The target is a LAGLIDADG endonuclease from Halobacteria, possibly a single domain of it.

Target sequence: MVTDDLENDWRRPYAAGAFDWGGTLSASLRKKGSSKFGYEVVFEIRFKKASPEAVGLVDELCTDLGLNPKASVEERDDIGDQYEVRLTTRNDVRTFLEYVGPFLAARHEQAAILLEDVFPALDEGRHRTAEGMVEVASMLDRVQERGFQRGGSHKKYDAETVADDLGVSL

Starting minibinder sequence: DIEEELEKLGVIEKIPLFKENKEDLESLMKSVERYNKGNEELIFLVPLESGELFVYNVPKEEAEKFKKEVKKIL

A model of the two together, with the target as the first chain:
Amino acid sequence: MVTDDLENDWRRPYAAGAFDWGGTLSASLRKKGSSKFGYEVVFEIRFKKASPEAVGLVDELCTDLGLNPKASVEERDDIGDQYEVRLTTRNDVRTFLEYVGPFLAARHEQAAILLEDVFPALDEGRHRTAEGMVEVASMLDRVQERGFQRGGSHKKYDAETVADDLGVSL
Amino acid sequence: DIEEELEKLGVIEKIPLFKENKEDLESLMKSVERYNKGNEELIFLVPLESGELFVYNVPKEEAEKFKKEVKKIL
């Protein structure tokens, strides 16, 4: 998963603490007409800070882990420039959570549900049946119940909604 | 010179830390504490009045000596 050098890297607990307080995690369903049943599971981890150095440390660490971080700057007139790094794929989000998960406090339960339930279910293709998609939606509901997640309207496809849409009982 | 004395203890990295984010520092300290419980090489974060955070990696058996040295300097 990670190299031995990275496993003992000081940035590991640093990134855990930075994510726990100042990061965001999104895990939800989004409508996608080309997907089976019309839904896709989407993930995002995001770090946004006024300090380019703090974001740069996370960007560099993610790159060293072999991930594909997306770095950007948002110019804000009211609060100054905001620096951002995002991880947007299932594998990048999983790898990051595996790396920092042992050291999380506030987000420990969210990470555990994703690592132990959601990602294995998707690996097994359980979302490829209607009943399995409802199961995945239910797991995502549990992630959302435990977190500081900030969502838009497209993340409101809870298990009840998906079950009704797909004609699944419970 | 406090910073010079702290550098002599073997600082491995200096990070800017904005003073307004006490919760960030508390979160970092908790994560480091969890890391240290399972490792032979411990990580210490030393926050300075300047807003910088000095990072150290110290063998577990030298941790108490290290803490005493930091306390003498601060």

All structures here are generated by a model, and all effects on binding are predicted by scoring those structures, with nothing measured.

## Step 1: positions 1 and 18

The binder changes are D to S at position 1 and F to D at position 18, both in loops. D1 has no steady target contact, while F18 rests against target S51. The result is superior by the score and becomes the working design. Neither new residue holds a steady contact, so the contacts do not explain the gain, and neither change can be credited alone.

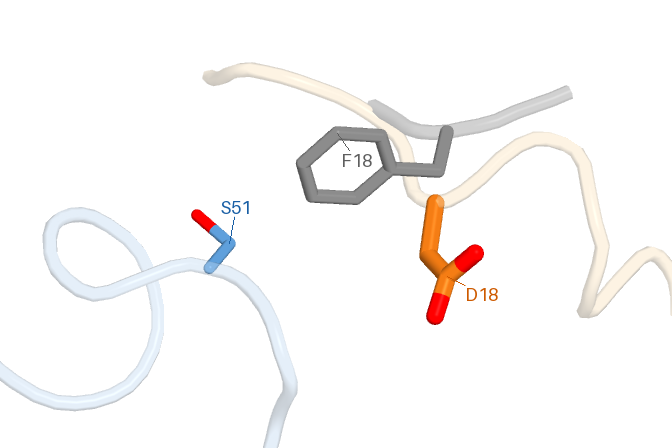
F to D at position 18 near target S51, with the old side chain gray, the new one orange and the target blue. Each close-up shows one of several predicted models, with close polar atoms joined by dashes; the text goes by what most predictions agree on, which may be fewer bonds.

## Step 2: positions 24 and 31

Binder helix 2 takes D to I at position 24 and S to M at position 31. D24 forms a salt bridge with target K49; S31 touches target A16 and hydrogen-bonds to the backbone of G17 and F103. By the score, the pair is far inferior and is dropped. The binder cannot be placed confidently. Methionine may crowd the serine's site, but the two effects are not separated.

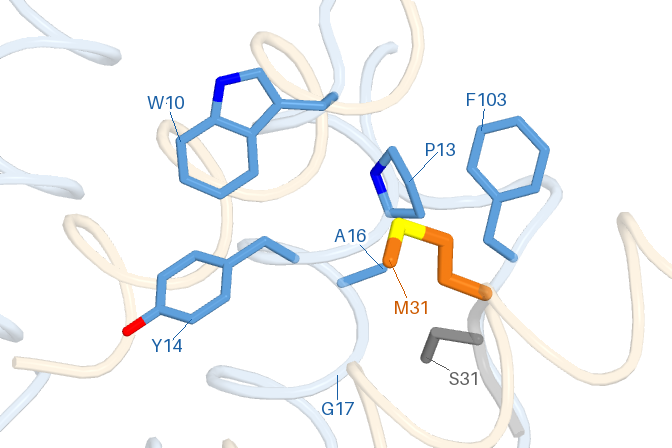
S to M at position 31, overlaid on the earlier pose among target W10, P13, Y14, A16, G17 and F103.

## Step 3: position 23

The change is E to N at position 23, in helix 2, where glutamate lies against target W21. The score is about level, and E23 stays. Asparagine also touches W21, suggesting that the negative charge is dispensable.

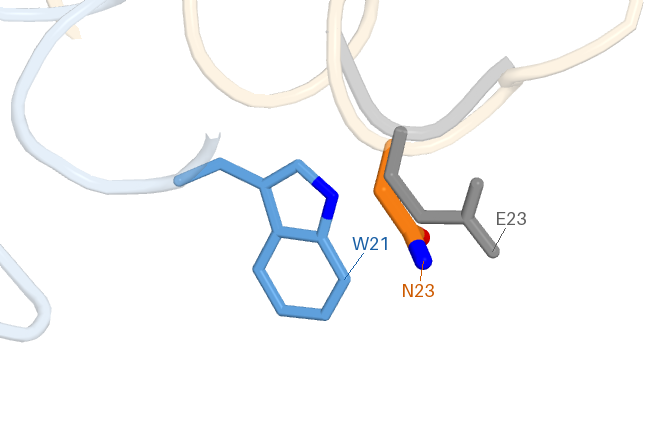
E to N at position 23 beside target W21.

## Step 4: position 39

N to R at position 39 replaces a loop residue that only grazes target N8. This variant is far inferior by the score and is set aside. No reliable pose emerges; arginine's length or charge may be unwelcome at this edge.

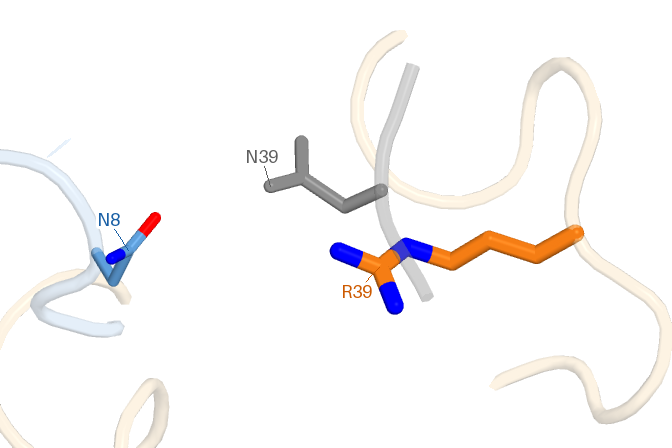
N to R at position 39, overlaid on the earlier pose near target N8.

## Step 5: position 23

E to L at position 23 puts a hydrophobic residue where glutamate meets target W21. The score rates it far inferior, so E23 remains. The binder's placement becomes uncertain. Although leucine often suits a tryptophan neighbor, this position may prefer a polar group.

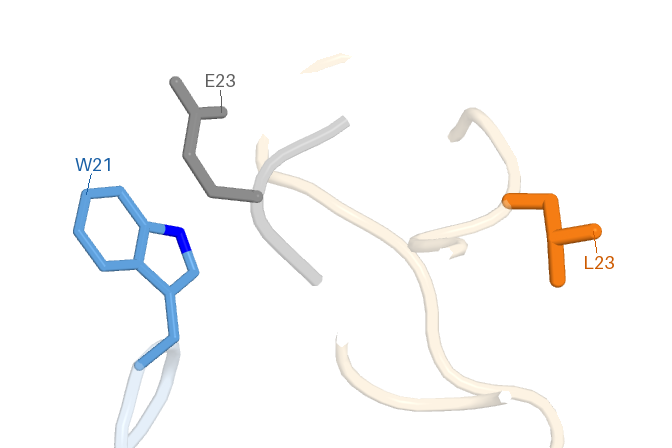
E to L at position 23, overlaid on the earlier pose beside target W21.

## Step 6: position 23

The same contact with target W21 is altered by E to I at position 23. This too is far inferior by the score and is discarded. Again there is no dependable pose. With asparagine tolerated and both hydrophobic replacements disfavored, polarity seems to matter more than charge.

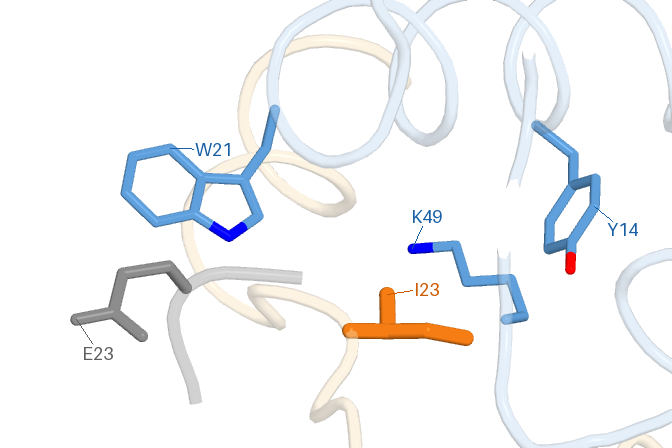
E to I at position 23, overlaid on the earlier pose with target Y14, W21 and K49.

## Step 7: position 55

In binder strand 3, V to M at position 55 lengthens a side chain that sits against target W10. The outcome is far inferior by the score, and valine is retained. The complex is not confidently modelled. Compact, beta-branched valine probably suits both the strand and the space beside W10.

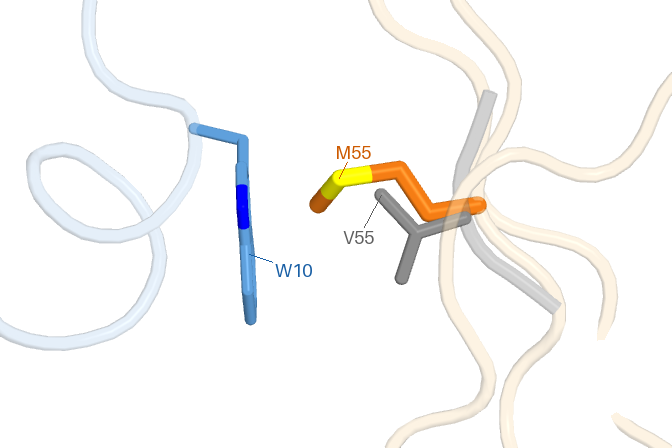
V to M at position 55 beside target W10.

## Step 8: position 24

D to M at position 24 replaces the helix 2 aspartate that pairs with target K49. The variant is far superior by the score and becomes the working design.

M24 nestles against target Y14, A18 and W21. Covering this hydrophobic patch likely outweighs the salt bridge. Isoleucine in step 2 may have had an unsuitable shape, or been masked by its companion change. Elsewhere, binder D18 gains a hydrogen bond to target S51 while nearing the like-charged E53, and binder E20 meets target K49. Binder S31 and Y35 lose their hydrogen bonds to the target backbone at F103 and N8, respectively.

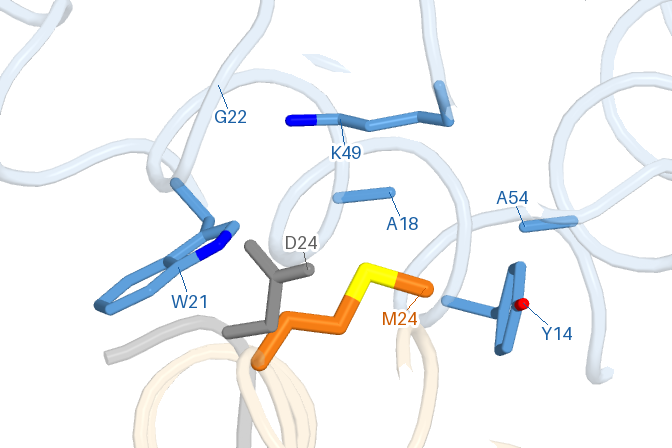
D to M at position 24 among target Y14, A18, W21 and K49.

## Step 9: positions 20 and 39

This step combines E to M at position 20 with N to F at position 39. E20, in helix 2, touches target K49 and S51, forms a salt bridge with K49 and hydrogen-bonds to the A50 backbone; N39 brushes target N8. The combination proves far inferior by the score and is not kept. It yields no trustworthy pose. Losing the glutamate's polar contacts is a plausible cause, though phenylalanine may contribute.

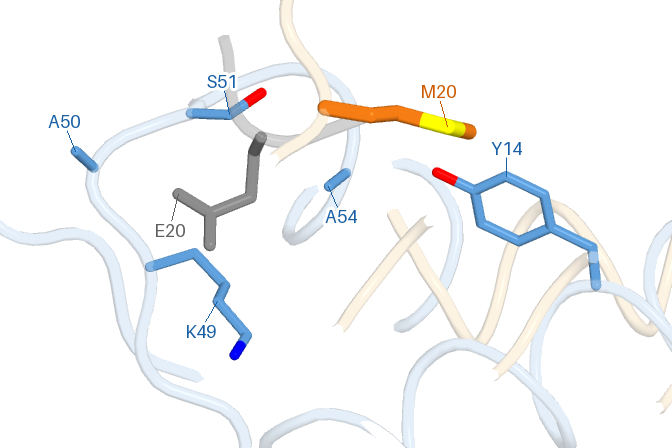
E to M at position 20, overlaid on the earlier pose near target K49, A50 and S51.

## Step 10: position 13

In binder strand 1, E to L at position 13 replaces a glutamate lying along target W10. By the score it is far inferior, leaving the working design unchanged. The binder has no assured placement, which suggests that hydrophobicity alone does not satisfy this site.

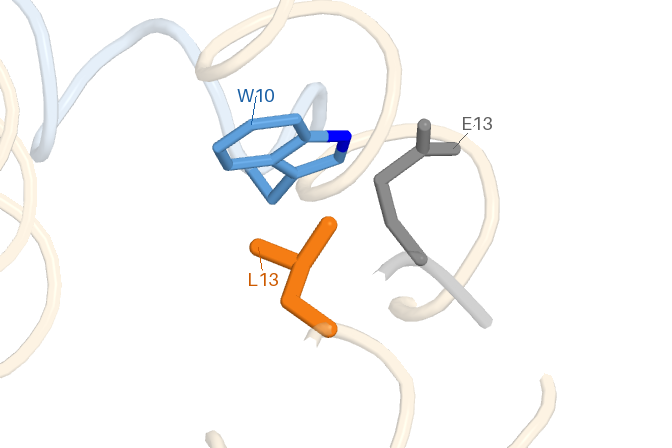
E to L at position 13, overlaid on the earlier pose beside target W10.

## Step 11: position 13

E to A at position 13 trims that neighbor of target W10 to a methyl group. Alanine is also far inferior by the score and is dropped. The pose is again uncertain. Since a small residue fares like leucine, crowding is unlikely to be the whole explanation.

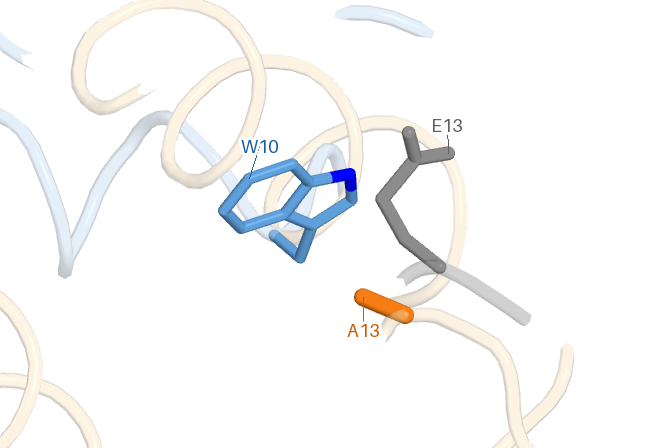
E to A at position 13, overlaid on the earlier pose beside target W10.

## Step 12: position 18

D to K at position 18 reverses the charge of a loop residue that hydrogen-bonds to target S51 and sits near the acidic E53. The reversal is far inferior by the score, so D18 stays. The binder adopts a different pose, with K18 just skimming target W10. The S51 bond may be worth more than relief from charge repulsion.

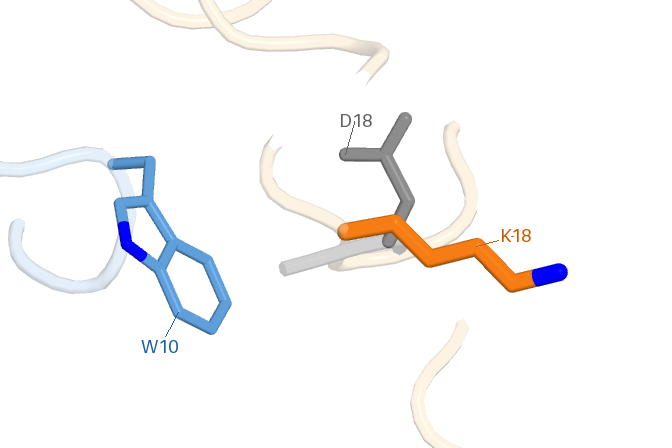
D to K at position 18 near target W10, with the old binder overlaid on the new pose.

## Step 13: position 43

Binder strand 2 takes I to Y at position 43, where isoleucine contacts target W10. The score places this far inferior to the working design, which stands. No convincing pose is found. A tyrosine ring may be too bulky beside W10.

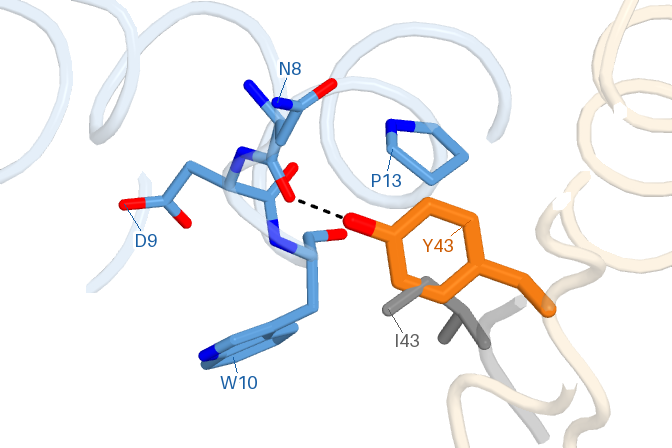
I to Y at position 43 with target N8, D9, W10 and P13.

## Step 14: position 18

D to Y at position 18 puts an aromatic ring in place of the aspartate bonded to target S51 and close to E53. It comes out far inferior by the score and is discarded. Y18 has no lasting contact. Binder E20 loses its packing against target K49 and S51, and binder N21 its hydrogen bond to target Y14, although binder Y35 regains its bond to the target N8 backbone. Aspartate may help seat this loop and the adjoining helix.

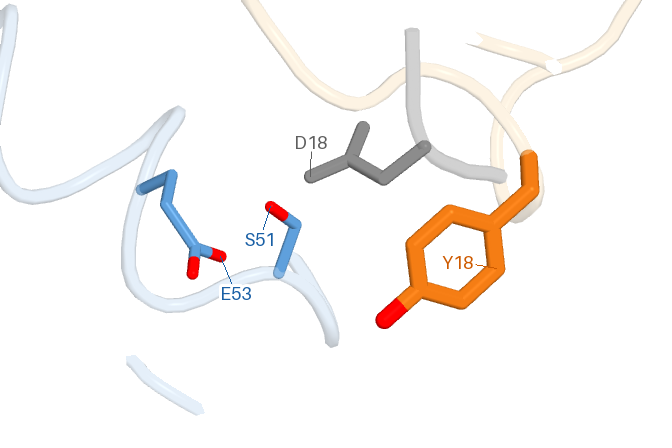
D to Y at position 18 near target S51 and E53.

## Step 15: position 39

N to S at position 39 shortens the loop residue in glancing contact with target N8. The two designs are about equal by the score, and N39 is kept. Serine makes no steady contact, so touching N8 here seems to add little.

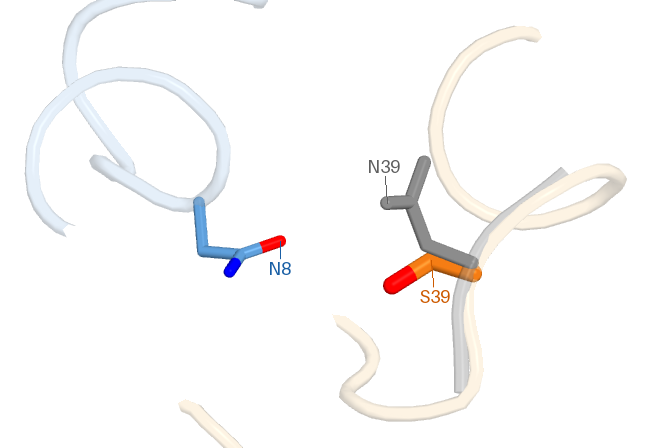
N to S at position 39 near target N8.

## Step 16: position 13

E to I at position 13 swaps the glutamate on target W10 for a strand-favoring residue. The variant is far inferior by the score, and E13 remains. The binder shifts to another pose, where I13 has no consistent contact. All three nonpolar replacements fare poorly, hinting that glutamate's polarity or charge matters, though its contacts do not show how.

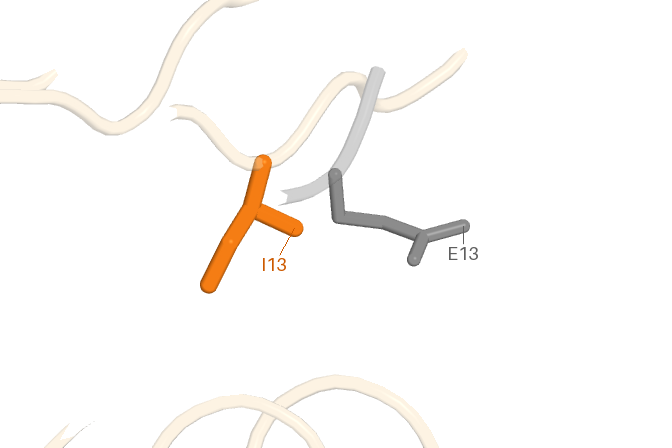
E to I at position 13, with the old binder overlaid on the new pose and no target residue close enough to draw.

## Step 17: position 12

I to A at position 12 shrinks another strand 1 residue touching target W10. Judged by the score, it is far inferior and is not carried forward. A12 makes no steady contact. Binder S31 trades its backbone hydrogen-bond partner from target P13 to F103, and both S31 and binder I43 now lean on P13. Isoleucine's bulk probably supports packing around W10, or the binder's own fold.

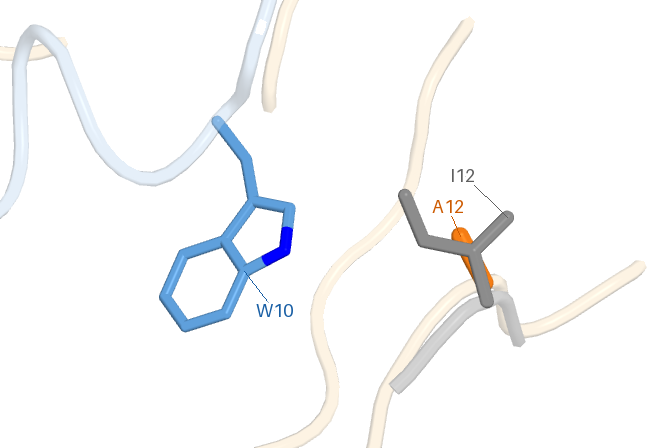
I to A at position 12 beside target W10.

## Step 18: position 21

In helix 2, N to I at position 21 replaces a residue hydrogen-bonded to target Y14. This change is superior by the score and joins the working design. I21 rests against target A54, and binder M24 now reaches target F47. Binder I15, E23 and R34 lose contact with target Y14, W21 and A105, respectively. The extended hydrophobic packing likely more than repays the lost hydrogen bond.

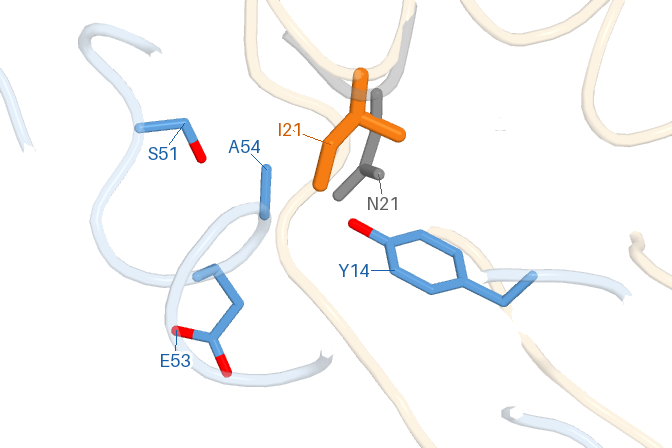
N to I at position 21 among target Y14, S51, E53 and A54.

## The final design

The best design of the series carries S1, D18, I21 and M24. It is far superior to the start by the score, and its interface is predicted with confidence.

Final sequence: SIEEELEKLGVIEKIPLDKEIKEMLESLMKSVERYNKGNEELIFLVPLESGELFVYNVPKEEAEKFKKEVKKIL

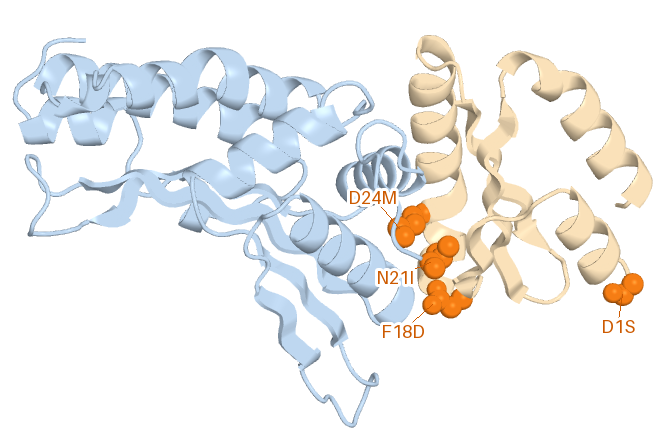
The whole final complex, with the target pale blue, the binder pale orange and side chains that differ from the start as orange spheres.

## What this target wants from a binder

The predictions favor a helix with a hydrophobic face. Methionine at binder position 24 covers target Y14, A18, W21 and F47, flanked by isoleucine at 21 on target A54 and leucine at 28 on target Y14, G17 and A18. Along that helix, the small S27 and S31 hydrogen-bond to the target backbone, V32 and Y35 cover target P13, and R34 pairs with target D20.

Target W10 is met by the binder's strands, through E13, I15, I43 and V55. The predictions favor keeping isoleucine at 12 and 43, valine at 55 and glutamate at 13; every replacement tried at these positions is far inferior.

Opposite target K49, A50 and S51, they favor aspartate at binder position 18 and, less certainly, glutamate at 20. They argue against lysine or tyrosine at 18, nonpolar residues at 13 and 23, and arginine at 39, where small polar residues suffice. Added hydrophobicity is predicted to help at positions 21 and 24, which face a nonpolar patch, but a nearby tryptophan alone is not reason enough to add it.